# Designing a minibinder against major capsid protein VP4

The target is major capsid protein VP4 from Alphalipothrixvirus, possibly a single domain of it.

Target sequence: MPSRRTGITTEDAITKYSVKAKTEQTAYKNATKDMVVQAQNIMNFYSVVNQALIPWLNAHGVGGNLRILYRQLANEYVKVLNTKQSGEVIKRLKIALRHKYWLRGLDEAMLDEFMDYIDSLKSTTTNYIIFNMQSSK

Starting binder: MPADLDPLTTDEYFDRADIIVDVLVPPAKRPAARRYLREGLRRMKRKYPEIDRDPETLGPEGRRELRRIGRVFYDEFMALVKRAFERALQ

Every structure and outcome here is a computed prediction, untested by experiment.

## Step 1

Problem: Would the binder replacements L5→F, I19→V and I20→R be worth keeping?

Solution: No, predicted binding falls sharply, so the starting design remains the current lead. Binder L5 rested on target Q51, I19 on I42 and K79, and I20 on A39, I42 and M43. The variant cannot be placed reliably, but charged arginine seems a poor match for that last, nonpolar patch.

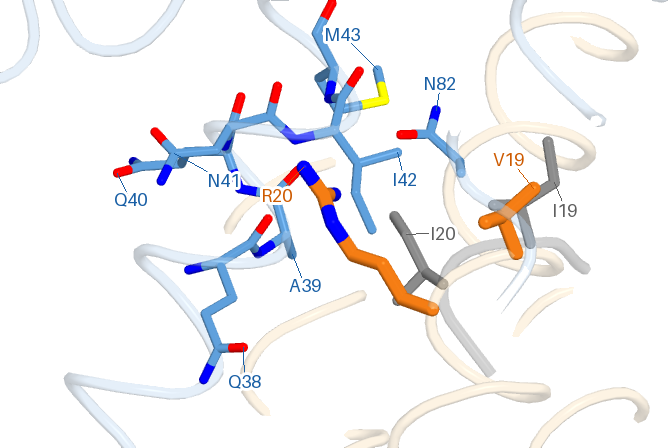
I20→R and I19→V overlaid on the earlier pose near target A39, I42 and M43, with old side chains gray, new ones orange and target residues blue. Dashes in these pictures mark polar contacts in a single prediction; the text follows the consensus of the predictions, so the two can differ.

## Step 2

Problem: Do P2→A, I19→P and E86→F compromise binding?

Solution: Yes, severely, in the prediction. Binder P2 touched target N132 and E86 grazed T32, but the new contacts are uncertain. Proline lacks a backbone hydrogen-bond donor, so it may disrupt the binder's first helix at position 19.

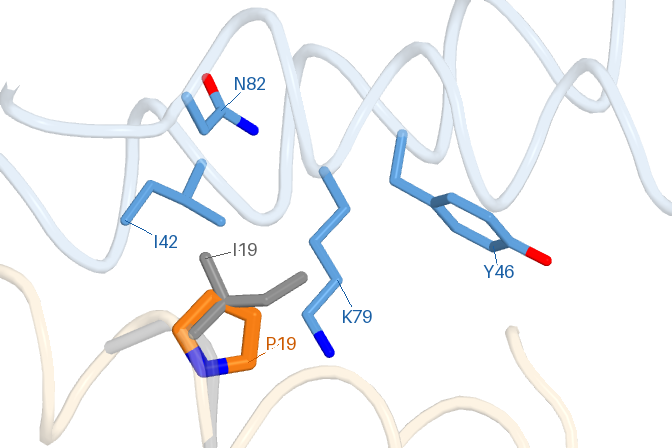
I19→P beside target I42, Y46 and K79.

## Step 3

Problem: Are P7→I and F85→E likely to harm binding?

Solution: No, they look neutral in the prediction, and neither is kept. Binder position 7 has no lasting contact either way. F85 covered target M35, V36 and A39, while glutamate keeps only M35 and approaches the like-charged D34. The binder shifts, and a new hydrogen bond from its D6 to target S47 may help compensate.

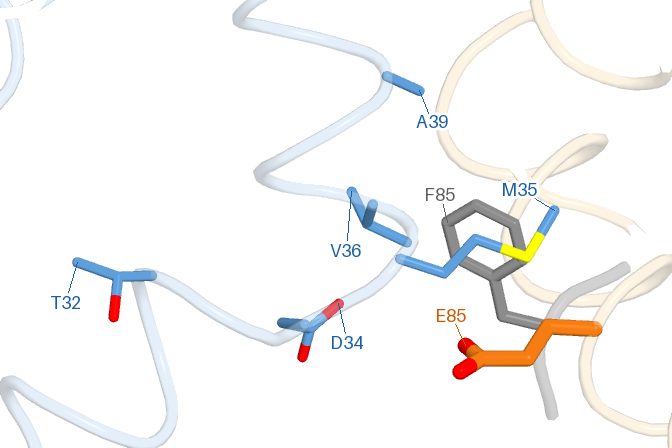
F85→E near target D34, M35, V36 and A39.

## Step 4

Problem: Would P2→Y, Y13→M and V23→Q be worth adopting?

Solution: No, modelled binding declines. Binder position 2 loses target N132, while M13 retains M43. Q23 still meets target I42 and hydrogen-bonds to the backbone of N82 and K84, which may not repay the cost of pulling its amide from water.

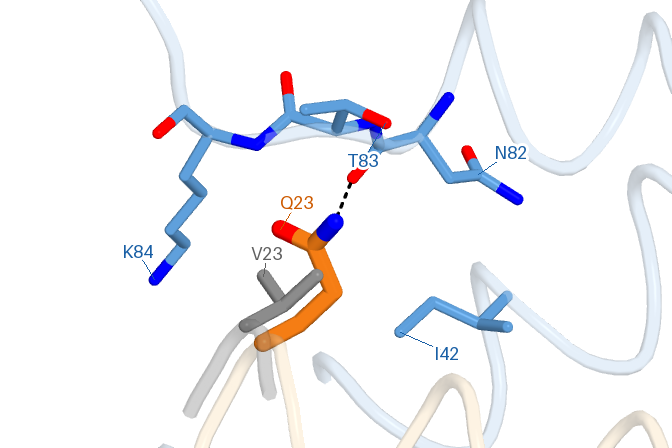
V23→Q beside target I42, N82 and K84.

## Step 5

Problem: Do I19→W and F77→S compromise binding?

Solution: Yes, predicted binding is far weaker, and no dependable arrangement emerges. Tryptophan may be too bulky beside target I42 and K79, while serine removes the binder ring that lay against target M43.

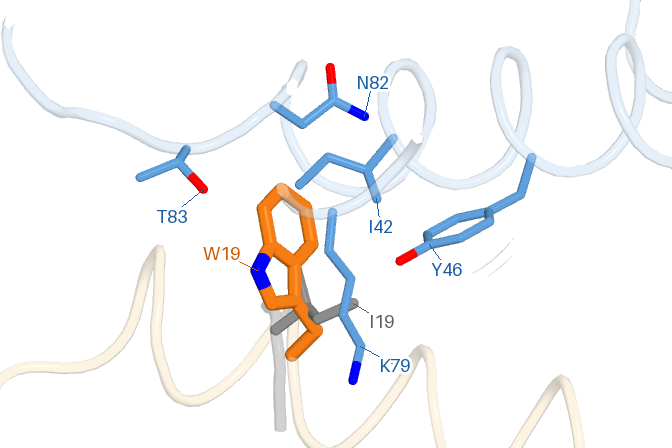
I19→W near target I42, Y46 and K79.

## Step 6

Problem: Are M1→G, D6→E and L89→N likely to be harmful?

Solution: No, predicted binding improves, and all three enter the current lead. Binder positions 1 and 6 hold no steady contact before or after. L89 lay against target A31, T32 and M35, whereas asparagine meets Y28 and hydrogen-bonds to T32. A polar partner plausibly suits that threonine, though the effect is not isolated.

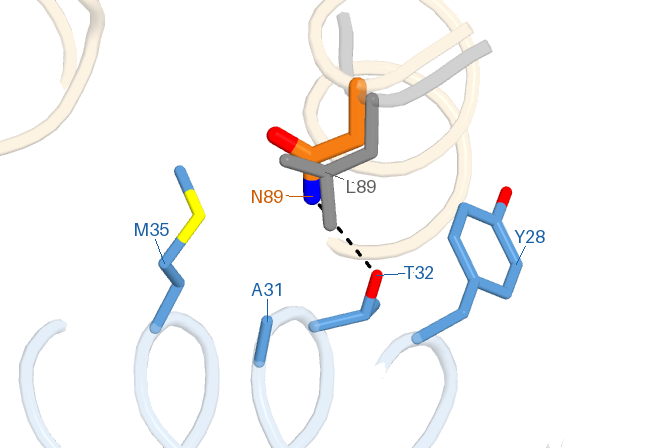
L89→N among target Y28, A31, T32 and M35.

## Step 7

Problem: Would L5→S and F77→H be worth keeping?

Solution: No, computed binding drops steeply, leaving the binder's placement unclear. Its L5 leaned on target Q51, and its F77 on M43. Both replacements are more polar and probably offer poorer packing.

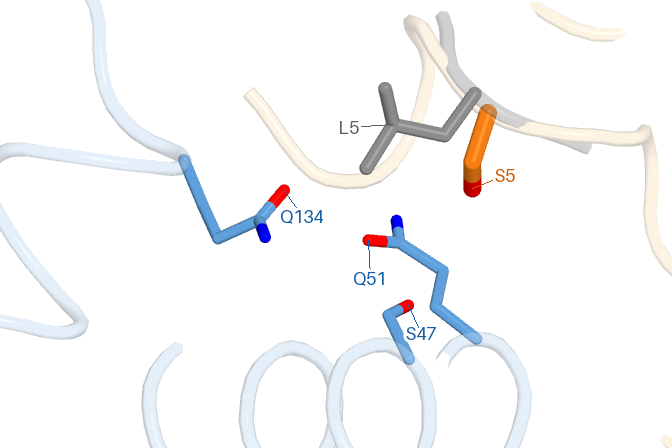
L5→S overlaid on the earlier pose near target S47 and Q51.

## Step 8

Problem: Do L24→M, F77→A and F85→Q compromise binding relative to the current lead?

Solution: Yes, the predicted loss is large. Binder L24 touched target Q38, A39 and I42, while F77 and F85 covered M43, M35, V36 and A39. The new geometry is unresolved, but losing both rings likely strips away much hydrophobic contact.

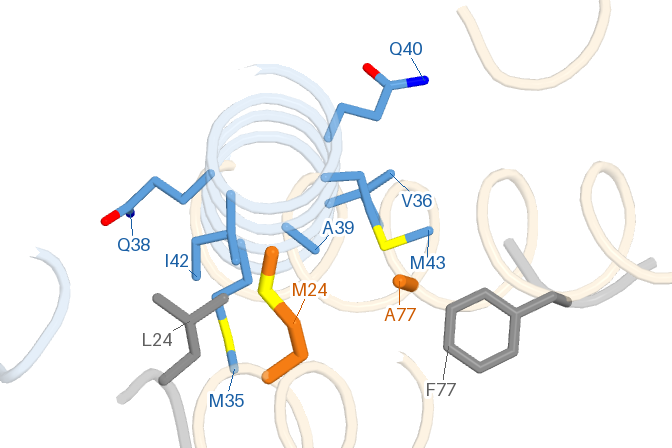
L24→M and F77→A overlaid on the earlier pose near target A39, I42 and M43.

## Step 9

Problem: Are R16→F and M78→N likely to hurt binding?

Solution: Yes, they are predicted to hurt it badly. Binder R16 lay along target M43 and Y46, and M78 along A39 and Q40. Short, polar asparagine may fail to fill methionine's place, though without a trustworthy structure the cause stays open.

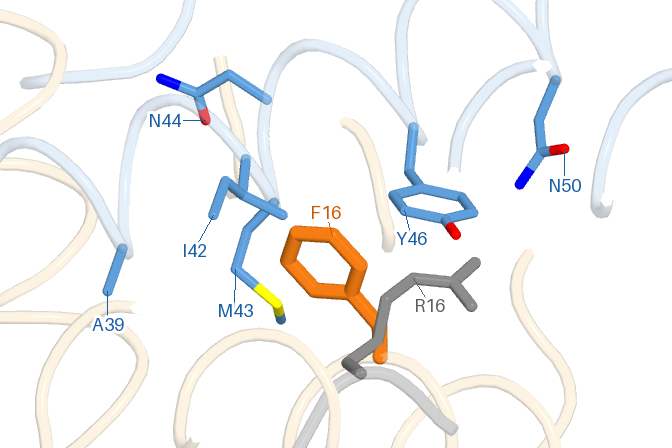
R16→F overlaid on the earlier pose near target M43 and Y46.

## Step 10

Problem: Would G1→M and V23→E be worth adopting?

Solution: No, expected binding weakens. Binder M1 gains contact with target Y128, but E23 only skims I42, N82 and K84, where valine sat snugly. A carboxylate probably suits the nonpolar I42 poorly.

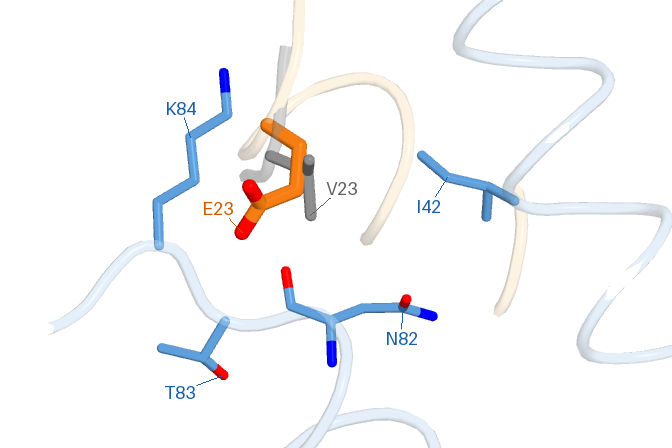
V23→E beside target I42, N82 and K84.

## Step 11

Problem: Do P2→N, K82→M and N89→I compromise binding?

Solution: Yes, modelled binding suffers. Binder position 2 had little contact to lose, and M82 keeps target V36. I89 touches target Y28 and M35 but cannot hydrogen-bond to T32 as asparagine did, a possible reason for the decline.

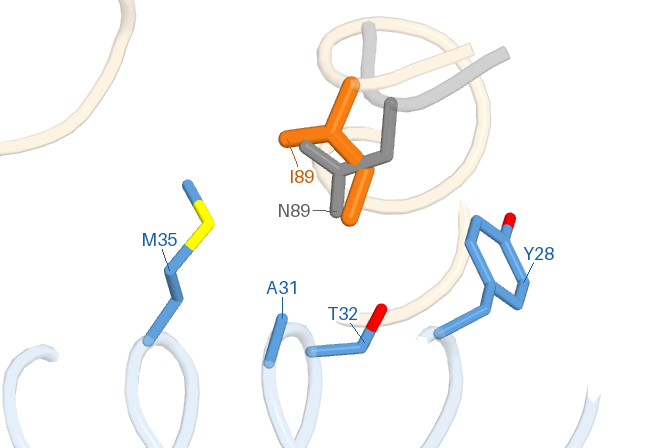
N89→I near target Y28, T32 and M35.

## Step 12

Problem: Are R16→Y and V23→R likely to be harmful?

Solution: Yes, predicted binding declines. Binder Y16 preserves contact with target M43 and Y46. R23 hydrogen-bonds to the backbone of target N82 but leaves I42, suggesting that the hydrophobic contact is worth more.

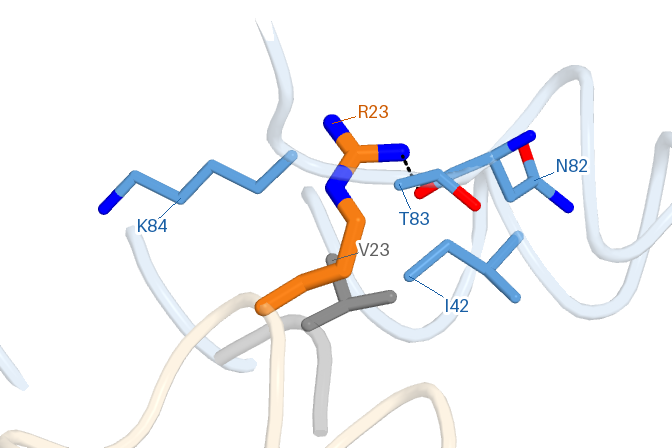
V23→R beside target I42, N82 and K84.

## Step 13

Problem: Would K82→R, F85→Q and N89→V be worth keeping?

Solution: No, computed binding is much weaker. Binder R82 retains target V36. Q85 keeps target M35 and hydrogen-bonds to the T32 backbone but gives up V36 and A39, while binder V89 loses Y28 and T32. Together these losses may loosen the end of the binder's third helix.

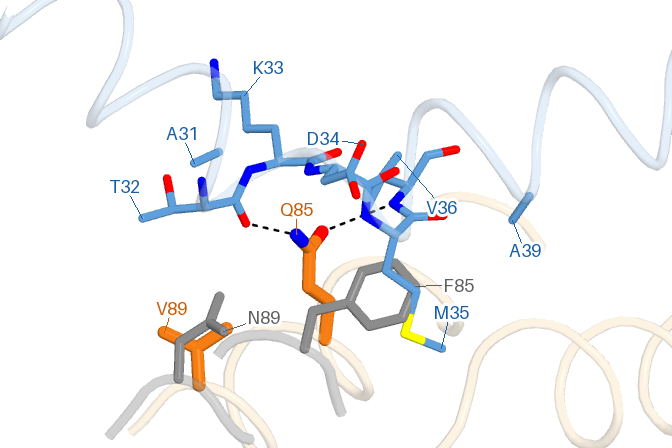
F85→Q and N89→V near target T32, M35 and V36.

## Step 14

Problem: Do R16→Y and V23→D compromise binding?

Solution: Yes, predicted binding falls. Binder Y16 again holds target M43 and Y46, but D23 only brushes I42 and K79. Despite new contacts with target S47, N50 and Q51, losing valine's packing may again be costly.

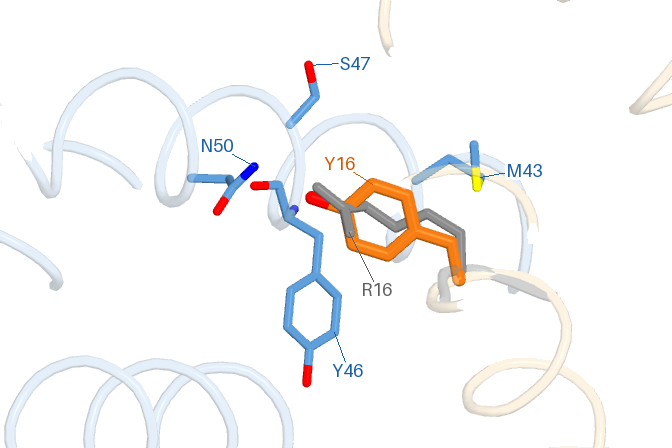
R16→Y near target M43 and Y46, with the old binder overlaid on the new pose.

## Step 15

Problem: Are R16→A and E39→R likely to harm binding?

Solution: No, predicted binding improves greatly, and both join the current lead. Binder A16 still touches target M43 and Y46. In the binder's opening loop, L5 gains target V48, L8 gains Y46, and E6 makes a backbone hydrogen bond to Q51. Small alanine may let the loop settle closer. Binder position 39 has no stable target contact either way, but could contribute indirectly.

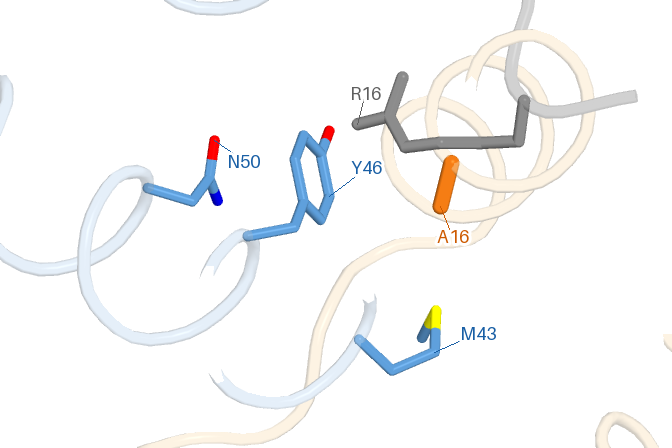
R16→A beside target M43, Y46 and N50.

## Step 16

Problem: Would L8→A and E86→D be worth adopting?

Solution: No, modelled binding declines. Binder D86 gains a hydrogen bond to target T32, but A8 loses leucine's hold on Y46 and N50, and binder E12 also leaves Y46. Covering that tyrosine appears to matter more.

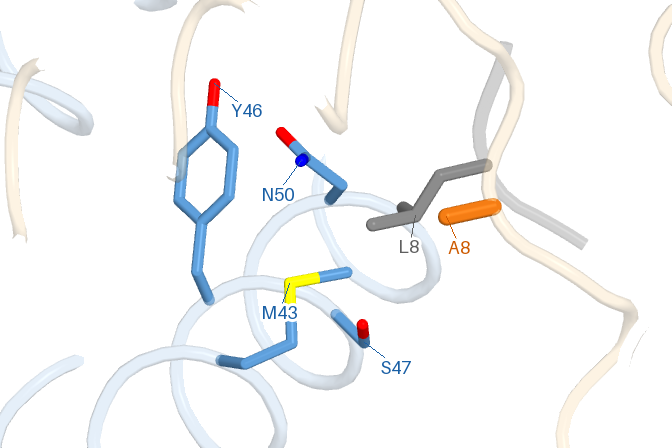
L8→A near target M43, Y46 and N50.

## Step 17

Problem: Do F85→K and N89→T compromise binding?

Solution: Yes, expected binding drops. Binder K85 keeps target M35 but loses V36 and A39, and T89 hydrogen-bonds to Y28 instead of T32. Flexible, charged lysine probably covers this nonpolar surface less well than a ring.

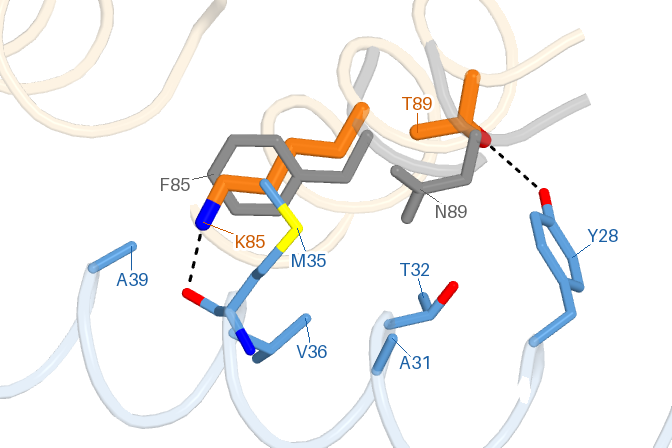
F85→K and N89→T near target Y28, T32, M35 and V36.

## What this target wants

The best design carries M1→G, D6→E, R16→A, E39→R and L89→N, and is predicted to bind far better than the start.

Final binder: GPADLEPLTTDEYFDAADIIVDVLVPPAKRPAARRYLRRGLRRMKRKYPEIDRDPETLGPEGRRELRRIGRVFYDEFMALVKRAFERANQ

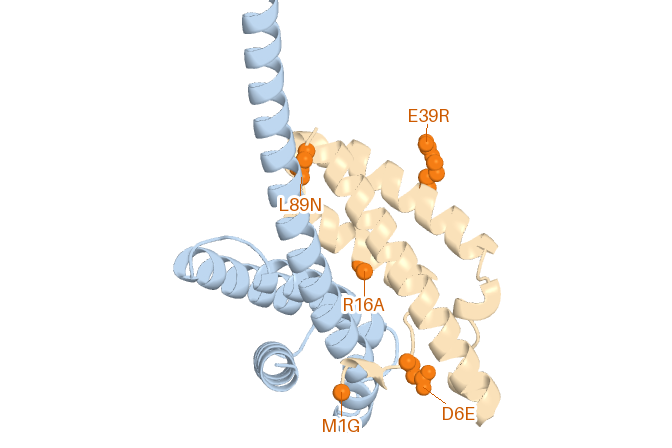
The final complex, with the target pale blue, the binder pale orange and side chains that differ from the start as orange spheres.

The predictions favor a hydrophobic face against target M35, V36, A39, I42 and M43. The binder builds it from aliphatic I20, V23 and L24, the rings of Y13, Y74, F77 and F85, and M78. Around target Y46, they favor a small side chain at binder position 16, alongside leucine at 8 and isoleucine at 19.

Polar partners fit at the edges: binder N89 with target T32, E12 with N50, D15 with N75, and D22 in a salt bridge with K79.

The predictions discourage polar or charged residues at binder position 23, arginine at 20, proline or tryptophan at 19, and losing phenylalanine at 77. Replacing F85 accompanies a decline except once, when the binder shifts. Because every step combines replacements, these preferences for single positions remain inferences.